The target is a bacterial ParE-like toxin domain-containing protein. The site is a set of largely hydrophobic strands and the loops around them, which carry several acidic residues and a tryptophan.

Target sequence: MTSDTTREFRRRLAALSPDVRAYARRAYARWMRDPWHPSLQFKTIHQTLPIYSVRIGLHWRAIGVKRDDMIVWFWIGSHKHYDQKVEQLRRTQ

Starting antibody Fv: VH: QVQLQQSGAELVRPGTSVKVSCKASGYTFTYYDMEWIKQRPGQGLEWIGVIEPHNGNTNYNEKFRVKATLTADKSSSTAYMQLSSLTSDDSAVYFCARGSAKYWGQGTLVTVSA VL: DIVMTQAAPSVPVTPGESVSISCRSSKSLLLLDISDGLFWFLQRPGQSPQVLIYRVSKRFSGVPDRFSGSGSGTAFTLRISRVEAEDVGVYYCMQDYSRPYTFGSGTRLEIK

Modelled complex:
């Protein structure tokens, strides 16, 4: 399984602290070895659309669109903002 | 080398059940979804549903929700589809396909005959 | 459910010529401006479907470059240049935008 990022994802990631960016790098390395590792909580967040989330450290999540064996990460944020983003995305058809 | 090897053809009576197997090799079984597709003779393709082998979760086309039950056995890298209460409309070739349908099994012919 | 329409049930072709096969979806397959979820398969007589094209225009490994895909949104095309006898079969489009995944009814390529 492979991944890519959007420009907006990269902007969001660059605005986060060095510690959070390090958490993201470690989560990505683990995801590459085993995307279903329990600590990642890699899962779909939509009933019909291929929108997935992954855990980054204790307090952060990233969201991507999965096509085939590829994910394009388009969002990263704190867990509080994640809950709001998930509800917004669940209304997408 | 990704391979999906399905069980052999089945000749069964109406009202019974049948279980088709799909053995995966050449990749990590739990990393990819397994999908099932129906094709009746001379007709197109219908998506039945999908199973996520790592957790056993399933999602079904509503048309098949009562008809089909998908399971997976991680220890044998084998996915299964059970078809229940068989009728002549269930006579078809059934395929398994690894997530995003890039790799297909050879198909299993199920014939429902009185 | 997303309806996938292949208006032509068959297309006759002379070997060596080019042909195009069309597919339309009942809604846009482009998710969040990221990618369209559109496949093309070939099913030769007596065989399983085999993937030719994914994500509209990406050729699967080992598929000759005379197969190409194009389109976006709701309208998609598979082009086969320099058709060979081995290209005979039924061509299906499929969407993986949302579940349930759905196929077109197929277009049979026939040699004149």
């Amino acid at each position: 399984m492979t991944s890519d990022t959007t420009r907006e994802f990269r902007r969001r990631l660059a605005a986060l602290s060095p510690d959070v960016r390090a958490y993201a790098r470690r989560a990505y390395a683990r995801w590459m070895r085993d995307p279903w590792h329990p600590s990642l909580q890699f899962k779909t967040i939509h009933q019909t659309l291929p929108i997935y989330s992954v855990r980054i450290g204790l307090h952060w999540r990233a969201i991507g669109v999965k096509r085939d064996d590829m994910i394009v990460w388009f969002w990263i944020g704190s867990h509080k903002h994640y809950d709001q983003k998930v509800e917004q995305l669940r209304r997408t058809q | 080398q990704v391979q999906l090897q399905q069980s052999g053809a089945e000749l069964v009576r109406p009202g019974t059940s049948v279980k088709v197997s799909c053995k995966a090799s050449g990749y990590t079984f739990t990393y990819y979804d397994m999908e099932w597709i129906k094709q009746r003779p001379g007709q197109g393709l219908e998506w039945i549903g999908v199973i996520e082998p790592h957790n056993g979760n399933t999602n079904y086309n509503e048309k098949f929700r009562v008809k089909a039950t998908l399971t997976a056995d991680k220890s044998s890298s084998t996915a299964y589809m059970q078809l229940s209460s068989l009728t002549s409309d269930d006579s078809a070739v059934y395929f398994c396909a690894r997530g995003s349908a890039k790799y297909w099994g050879q198909g299993t012919l199920v014939t429902v005959s009185a | 459910d997303i309806v996938m329409t292949q208006a032509a049930p068959s297309v006759p072709v002379t070997p060596g010529e080019s042909v195009s096969i069309s597919c339309r979806s009942s809604k846009s397959l482009l998710l969040l401006d990221i990618s369209d979820g559109l496949f093309w398969f070939l099913q030769r007589p007596g065989q399983s479907p085999q993937v030719l094209i994914y994500r509209v225009s990406k050729r699967f490994s080992g598929v000759p470059d005379r197969f190409s895909g194009s389109g976006s949104g709701t309208a998609f095309t598979l082009r086969i240049s320099r058709v060979e006898a081995e290209d005979v079969g039924v061509y299906y489009c499929m969407q993986d935008y949302s579940r349930p995944y759905t196929f077109g009814s197929g277009t049979r390529l026939e040699i004149k």

Numbering runs sequentially along each chain; antibody residues are marked VH or VL, and unmarked residues are the target's. All structures and binding effects here are computed predictions, not experimental measurements.

Trial 1 is VH Y32R, at a CDR-H1 tyrosine that only grazes M1 and D69. The mutation is predicted to be tolerated, and the starting design stays. The arginine forms a salt bridge with D69, but the VH Y31 backbone loses its hydrogen bond to W36, perhaps cancelling the gain.

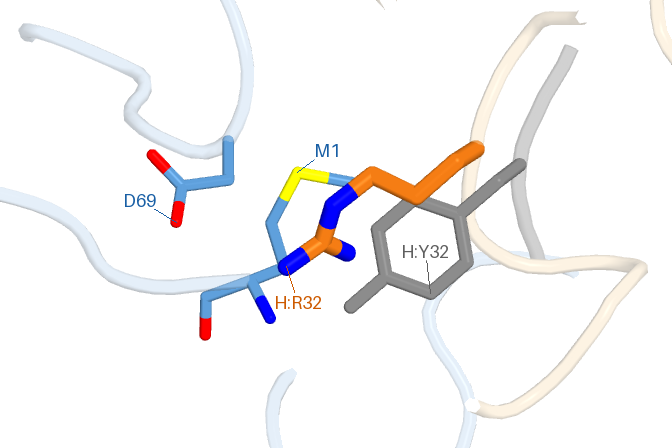
VH Y32R beside M1 and D69, with the old side chain gray, the new one orange and target residues blue. These views use one predicted model apiece and draw its polar contacts as dashes; only those that persist from model to model count as bonds in the text.

Trial 2, VL L31S, replaces a CDR-L1 leucine nestled against L49, P50 and V65. The predicted effect is severely damaging. The variant cannot be placed reliably, but serine is probably too small and polar to cover this hydrophobic patch.

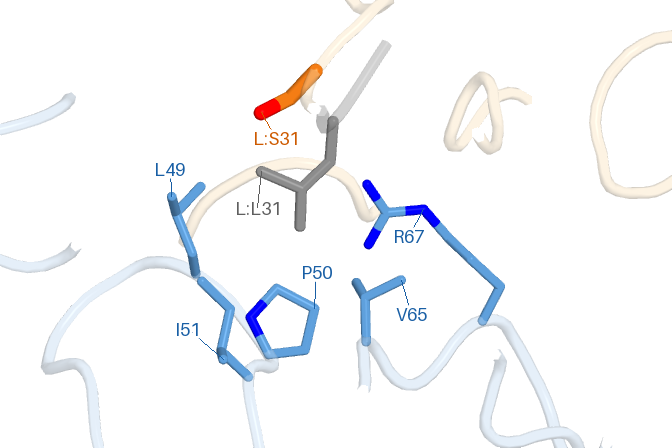
VL L31S with L49, P50 and V65.

In trial 3, VL Y54R changes a framework tyrosine in glancing contact with D68. This is predicted to be damaging. Although arginine might seem a natural partner for the aspartate, no dependable binding geometry emerges, and the cause remains unclear.

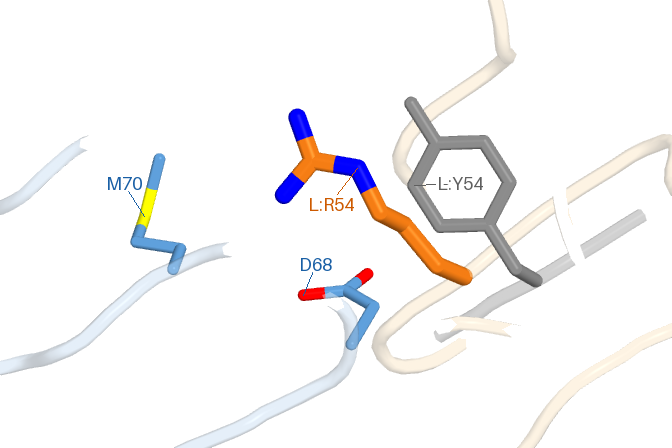
VL Y54R near D68 and M70.

Trial 4 makes VL F39I in CDR-L1, where the phenylalanine just brushes D68. The change is predicted to be advantageous and is carried forward. Isoleucine makes no lasting target contact itself. Elsewhere, VL L32 reaches L89, VL D96 no longer sits near the like-charged D68, and the VH Y31 backbone bond to W36 disappears. Relief of charge repulsion may explain the gain, since the other shifts also occur in trial 1 without benefit.

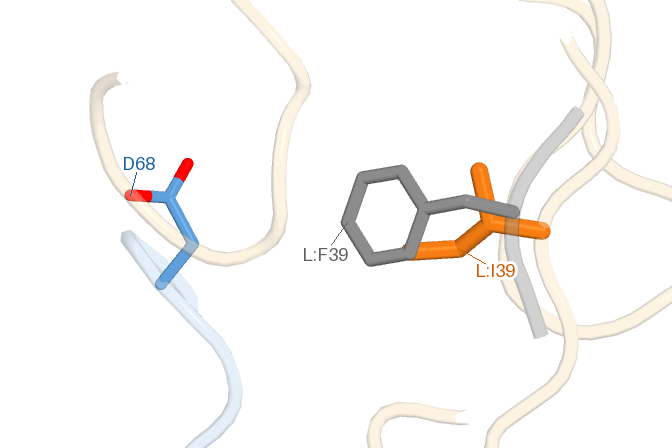
VL F39I beside D68.

Trial 5, VH R98G, removes a CDR-H3 arginine that forms a salt bridge with D68 in the best design so far. The prediction is that this is damaging. Glycine holds no contact, and although VH S100 and VL Y54 now touch D68 and VL R55 pairs with its charge, they apparently do not compensate.

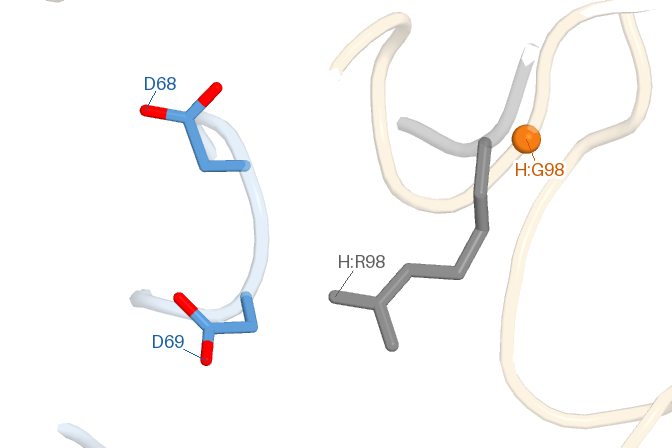
VH R98G with D68 and D69.

Trial 6 repeats VH Y32R with VL F39I present. The tyrosine now lies against M1, D68 and D69 and hydrogen-bonds to the M1 backbone. Here the mutation is predicted to be damaging. Arginine forms salt bridges with both aspartates but gives up M1; plausibly the tyrosine is better seated than in trial 1, making the same exchange less favorable.

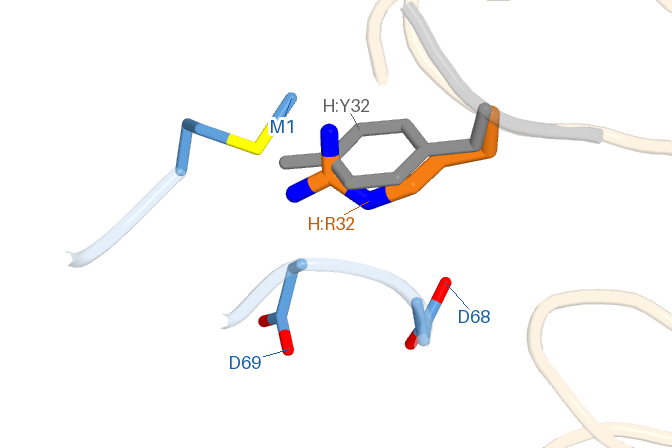
VH Y32R with M1, D68 and D69.

Trial 7, VH R98Y, puts an aromatic ring in place of the arginine paired with D68. It is predicted to be damaging. Tyrosine finds no stable contact, and VL D96 again lies close to D68, suggesting that bulk cannot stand in for positive charge.

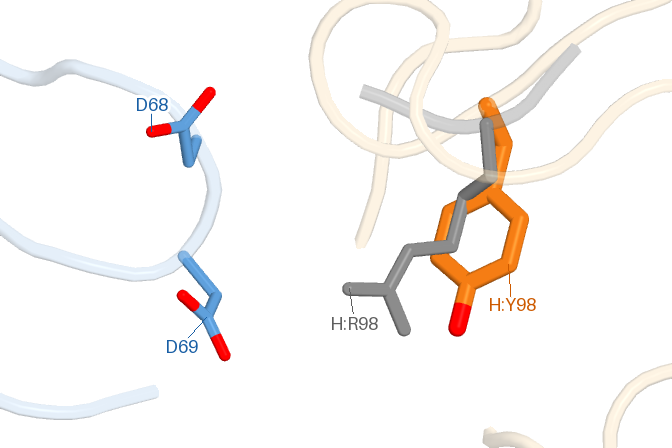
VH R98Y near D68 and D69.

In trial 8, VL L32N replaces a CDR-L1 leucine resting on F74 and L89. A damaging effect is predicted. Asparagine keeps F74 but loses L89, and neighboring contacts rearrange: VL D36 gains a salt bridge with R67, while VL L31 leaves P50 and VL S35 loses a hydrogen bond to R67. A polar amide probably suits this greasy surface less well.

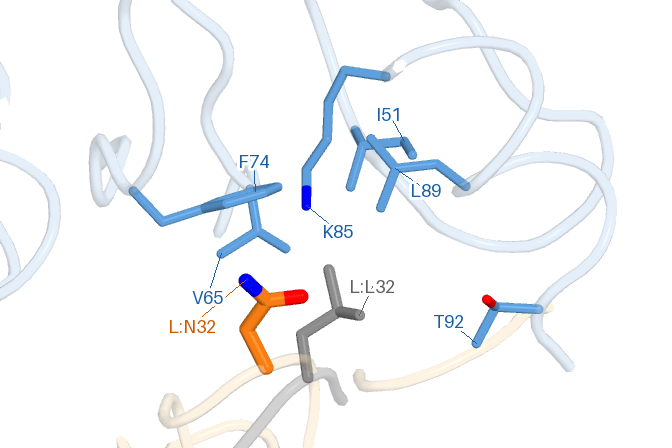
VL L32N with I51, V65, F74 and L89.

Trial 9 is VH Y32M, at the tyrosine touching M1, D68 and D69. Methionine is predicted to be tolerated, though it is not adopted. It contacts only D69, so losing M1 cannot alone explain trial 6. In this setting, a neutral side chain may simply be easier to accommodate than arginine.

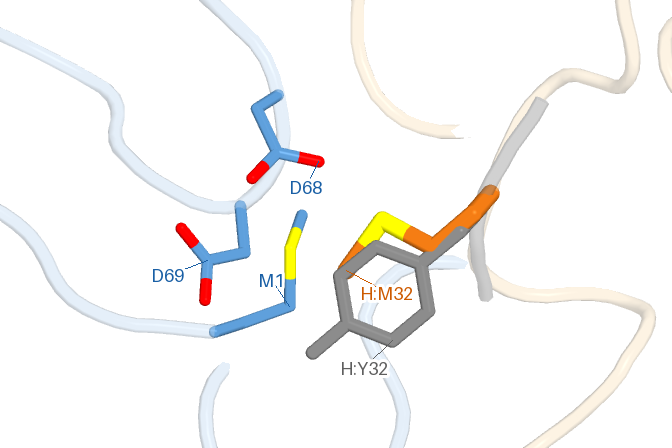
VH Y32M with M1, D68 and D69.

Trial 10, VH Y31S, changes the adjacent tyrosine, which leans on P35 and W36 and hydrogen-bonds to the R33 backbone. The substitution is predicted to be damaging. Serine only skims M1 and W36, and seems too short either to cover this surface or to bring its hydroxyl to R33.

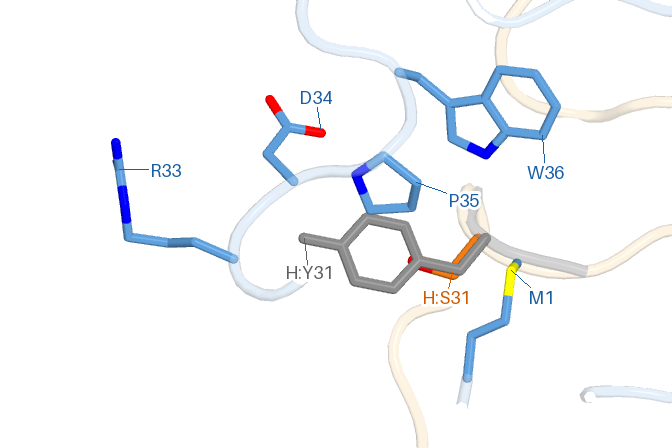
VH Y31S with M1, R33, P35 and W36.

Trial 11 makes VL Y97L in CDR-L3, where tyrosine contacts L49 and Q93 and hydrogen-bonds to the Q93 backbone. Leucine is predicted to be damaging. It retains L49 but not Q93, and VL S98 comes away from T48. The position appears to use the ring's reach and hydroxyl as well as its hydrophobicity.

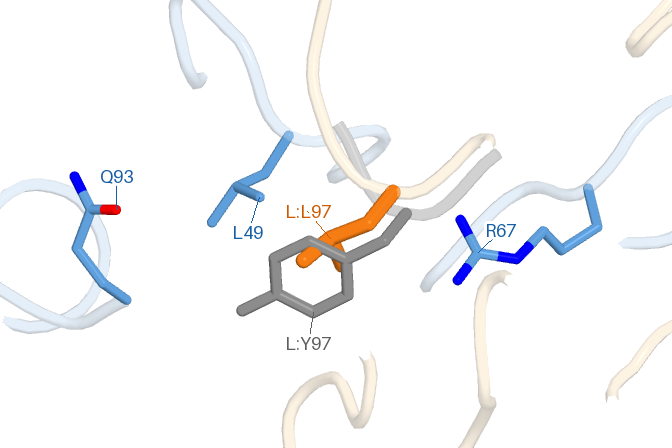
VL Y97L with L49, R67 and Q93.

In trial 12, VL R99S alters a CDR-L3 residue joined to T48 by a hydrogen bond between their backbones. This is predicted to be highly damaging, and the variant has no trustworthy placement. Serine could make the same backbone bond, so that contact does not explain the result; the arginine may help shape the loop.

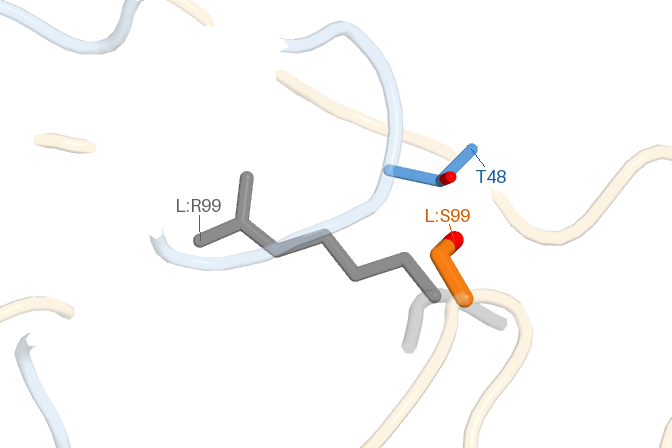
VL R99S beside T48, with the variant laid onto the earlier design's pose.

Trial 13, VL L32A, shortens the leucine lying against F74 and L89. The predicted result is damaging. Alanine, like asparagine, keeps F74 and loses L89, and despite some new contacts nearby, VL L31 again leaves P50. Together, the variants suggest that this position needs nonpolar bulk.

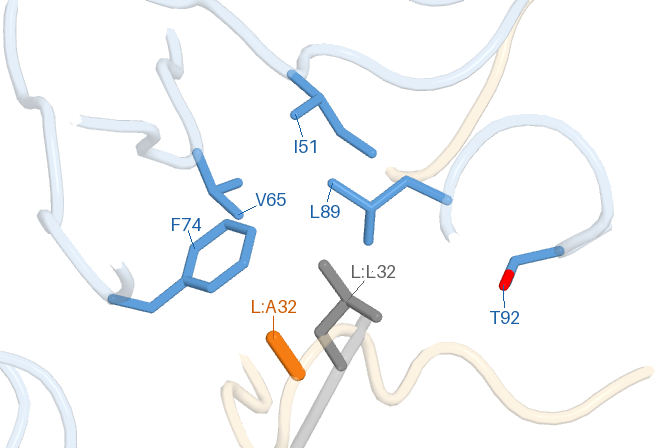
VL L32A with I51, V65, F74 and L89.

Trial 14 is VL I34A, at a CDR-L1 isoleucine seated on the strand residues V65, V72 and F74. It is predicted to be strongly damaging. Alanine still meets the valines but falls short of F74, and VL Y97 loses its packing against Q93. The smaller side chain likely leaves a gap in the hydrophobic center of the interface.

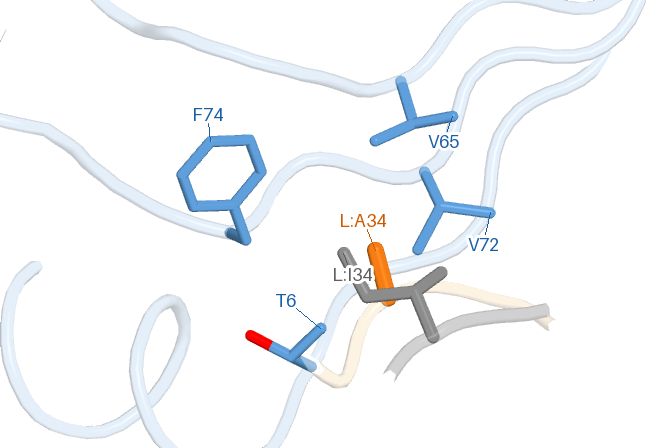
VL I34A with T6, V65, V72 and F74.

Trial 15, VL S35D, replaces a CDR-L1 serine that hydrogen-bonds to R67 through both backbone and side chain. The mutation is predicted to be tolerated, leaving the best design so far unchanged. Aspartate lies against R67 and forms a salt bridge, apparently an even trade for the serine's bonds.

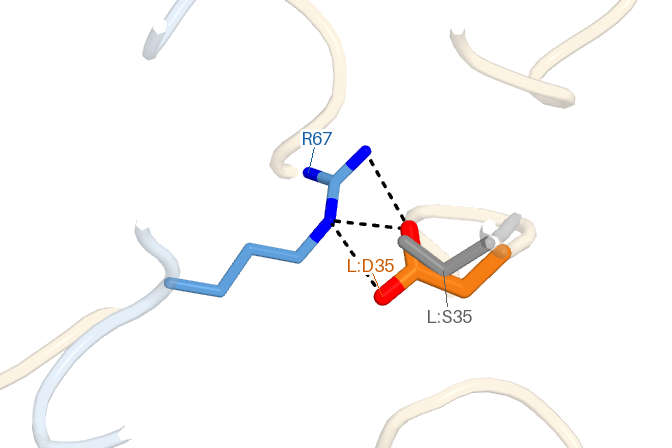
VL S35D beside R67.

Trial 16 makes VL S35Y at the same R67-bonded serine. Tyrosine is predicted to be advantageous and is kept alongside VL F39I. Its ring spreads over R67 and M70, while VL I34 gains T6, VL D96 settles against R67 and the VL Y97 backbone hydrogen-bonds to R67. Broader packing and a better-enclosed R67 probably outweigh the lost serine bonds.

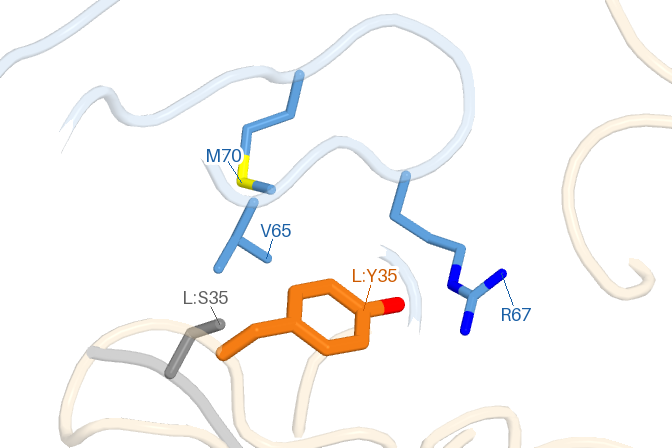
VL S35Y with V65, R67 and M70.

In trial 17, VH R98M exchanges the arginine bridging to D68 for a long, neutral side chain. Against the best design so far, it is predicted to be damaging. Methionine makes no persistent contact; the VH S100 backbone gains a bond to D68, but VH K102 loses its salt bridge with D69 and VH Y32 leaves M1. As with glycine and tyrosine, the missing charge is the likely cause.

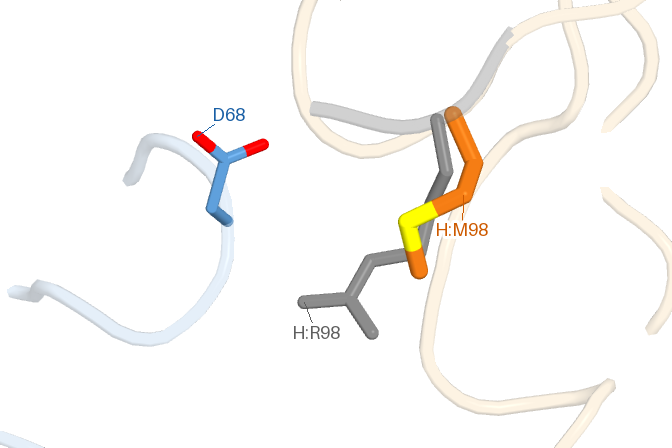
VH R98M beside D68.

The best design overall carries VL F39I/S35Y, a combination predicted to be strongly advantageous over the start, with a confidently modelled interface.

Final design: VH: QVQLQQSGAELVRPGTSVKVSCKASGYTFTYYDMEWIKQRPGQGLEWIGVIEPHNGNTNYNEKFRVKATLTADKSSSTAYMQLSSLTSDDSAVYFCARGSAKYWGQGTLVTVSA VL: DIVMTQAAPSVPVTPGESVSISCRSSKSLLLLDIYDGLIWFLQRPGQSPQVLIYRVSKRFSGVPDRFSGSGSGTAFTLRISRVEAEDVGVYYCMQDYSRPYTFGSGTRLEIK

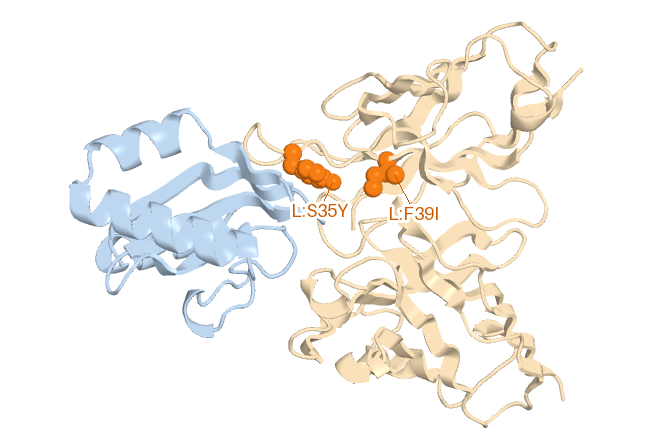
The final complex, with the target pale blue, the binder pale orange and the VL F39I/S35Y side chains as orange spheres.

Against this target, the predictions favor substantial aliphatic side chains in CDR-L1: VL L31 on L49, P50 and V65, VL I34 on V65, V72 and F74, and, somewhat less critically, VL L32 beside F74. Around R67, which pairs with VL D96, they prefer a tyrosine at VL 35 that also reaches M70, whereas an added acid brings no gain. Near D68, they favor arginine at VH 98 and isoleucine over phenylalanine at VL 39, the latter apparently acting indirectly. Tyrosine suits VH 31 and VL 97, where it combines packing with a hydrogen bond to the target backbone, while VH 32 accepts tyrosine or methionine.

The predictions argue against small or polar residues on the hydrophobic patch, neutral replacements for VH R98, and serine in place of VL R99. Nor do they reward adding arginine merely because an aspartate is nearby, as at VH 32 or VL 54.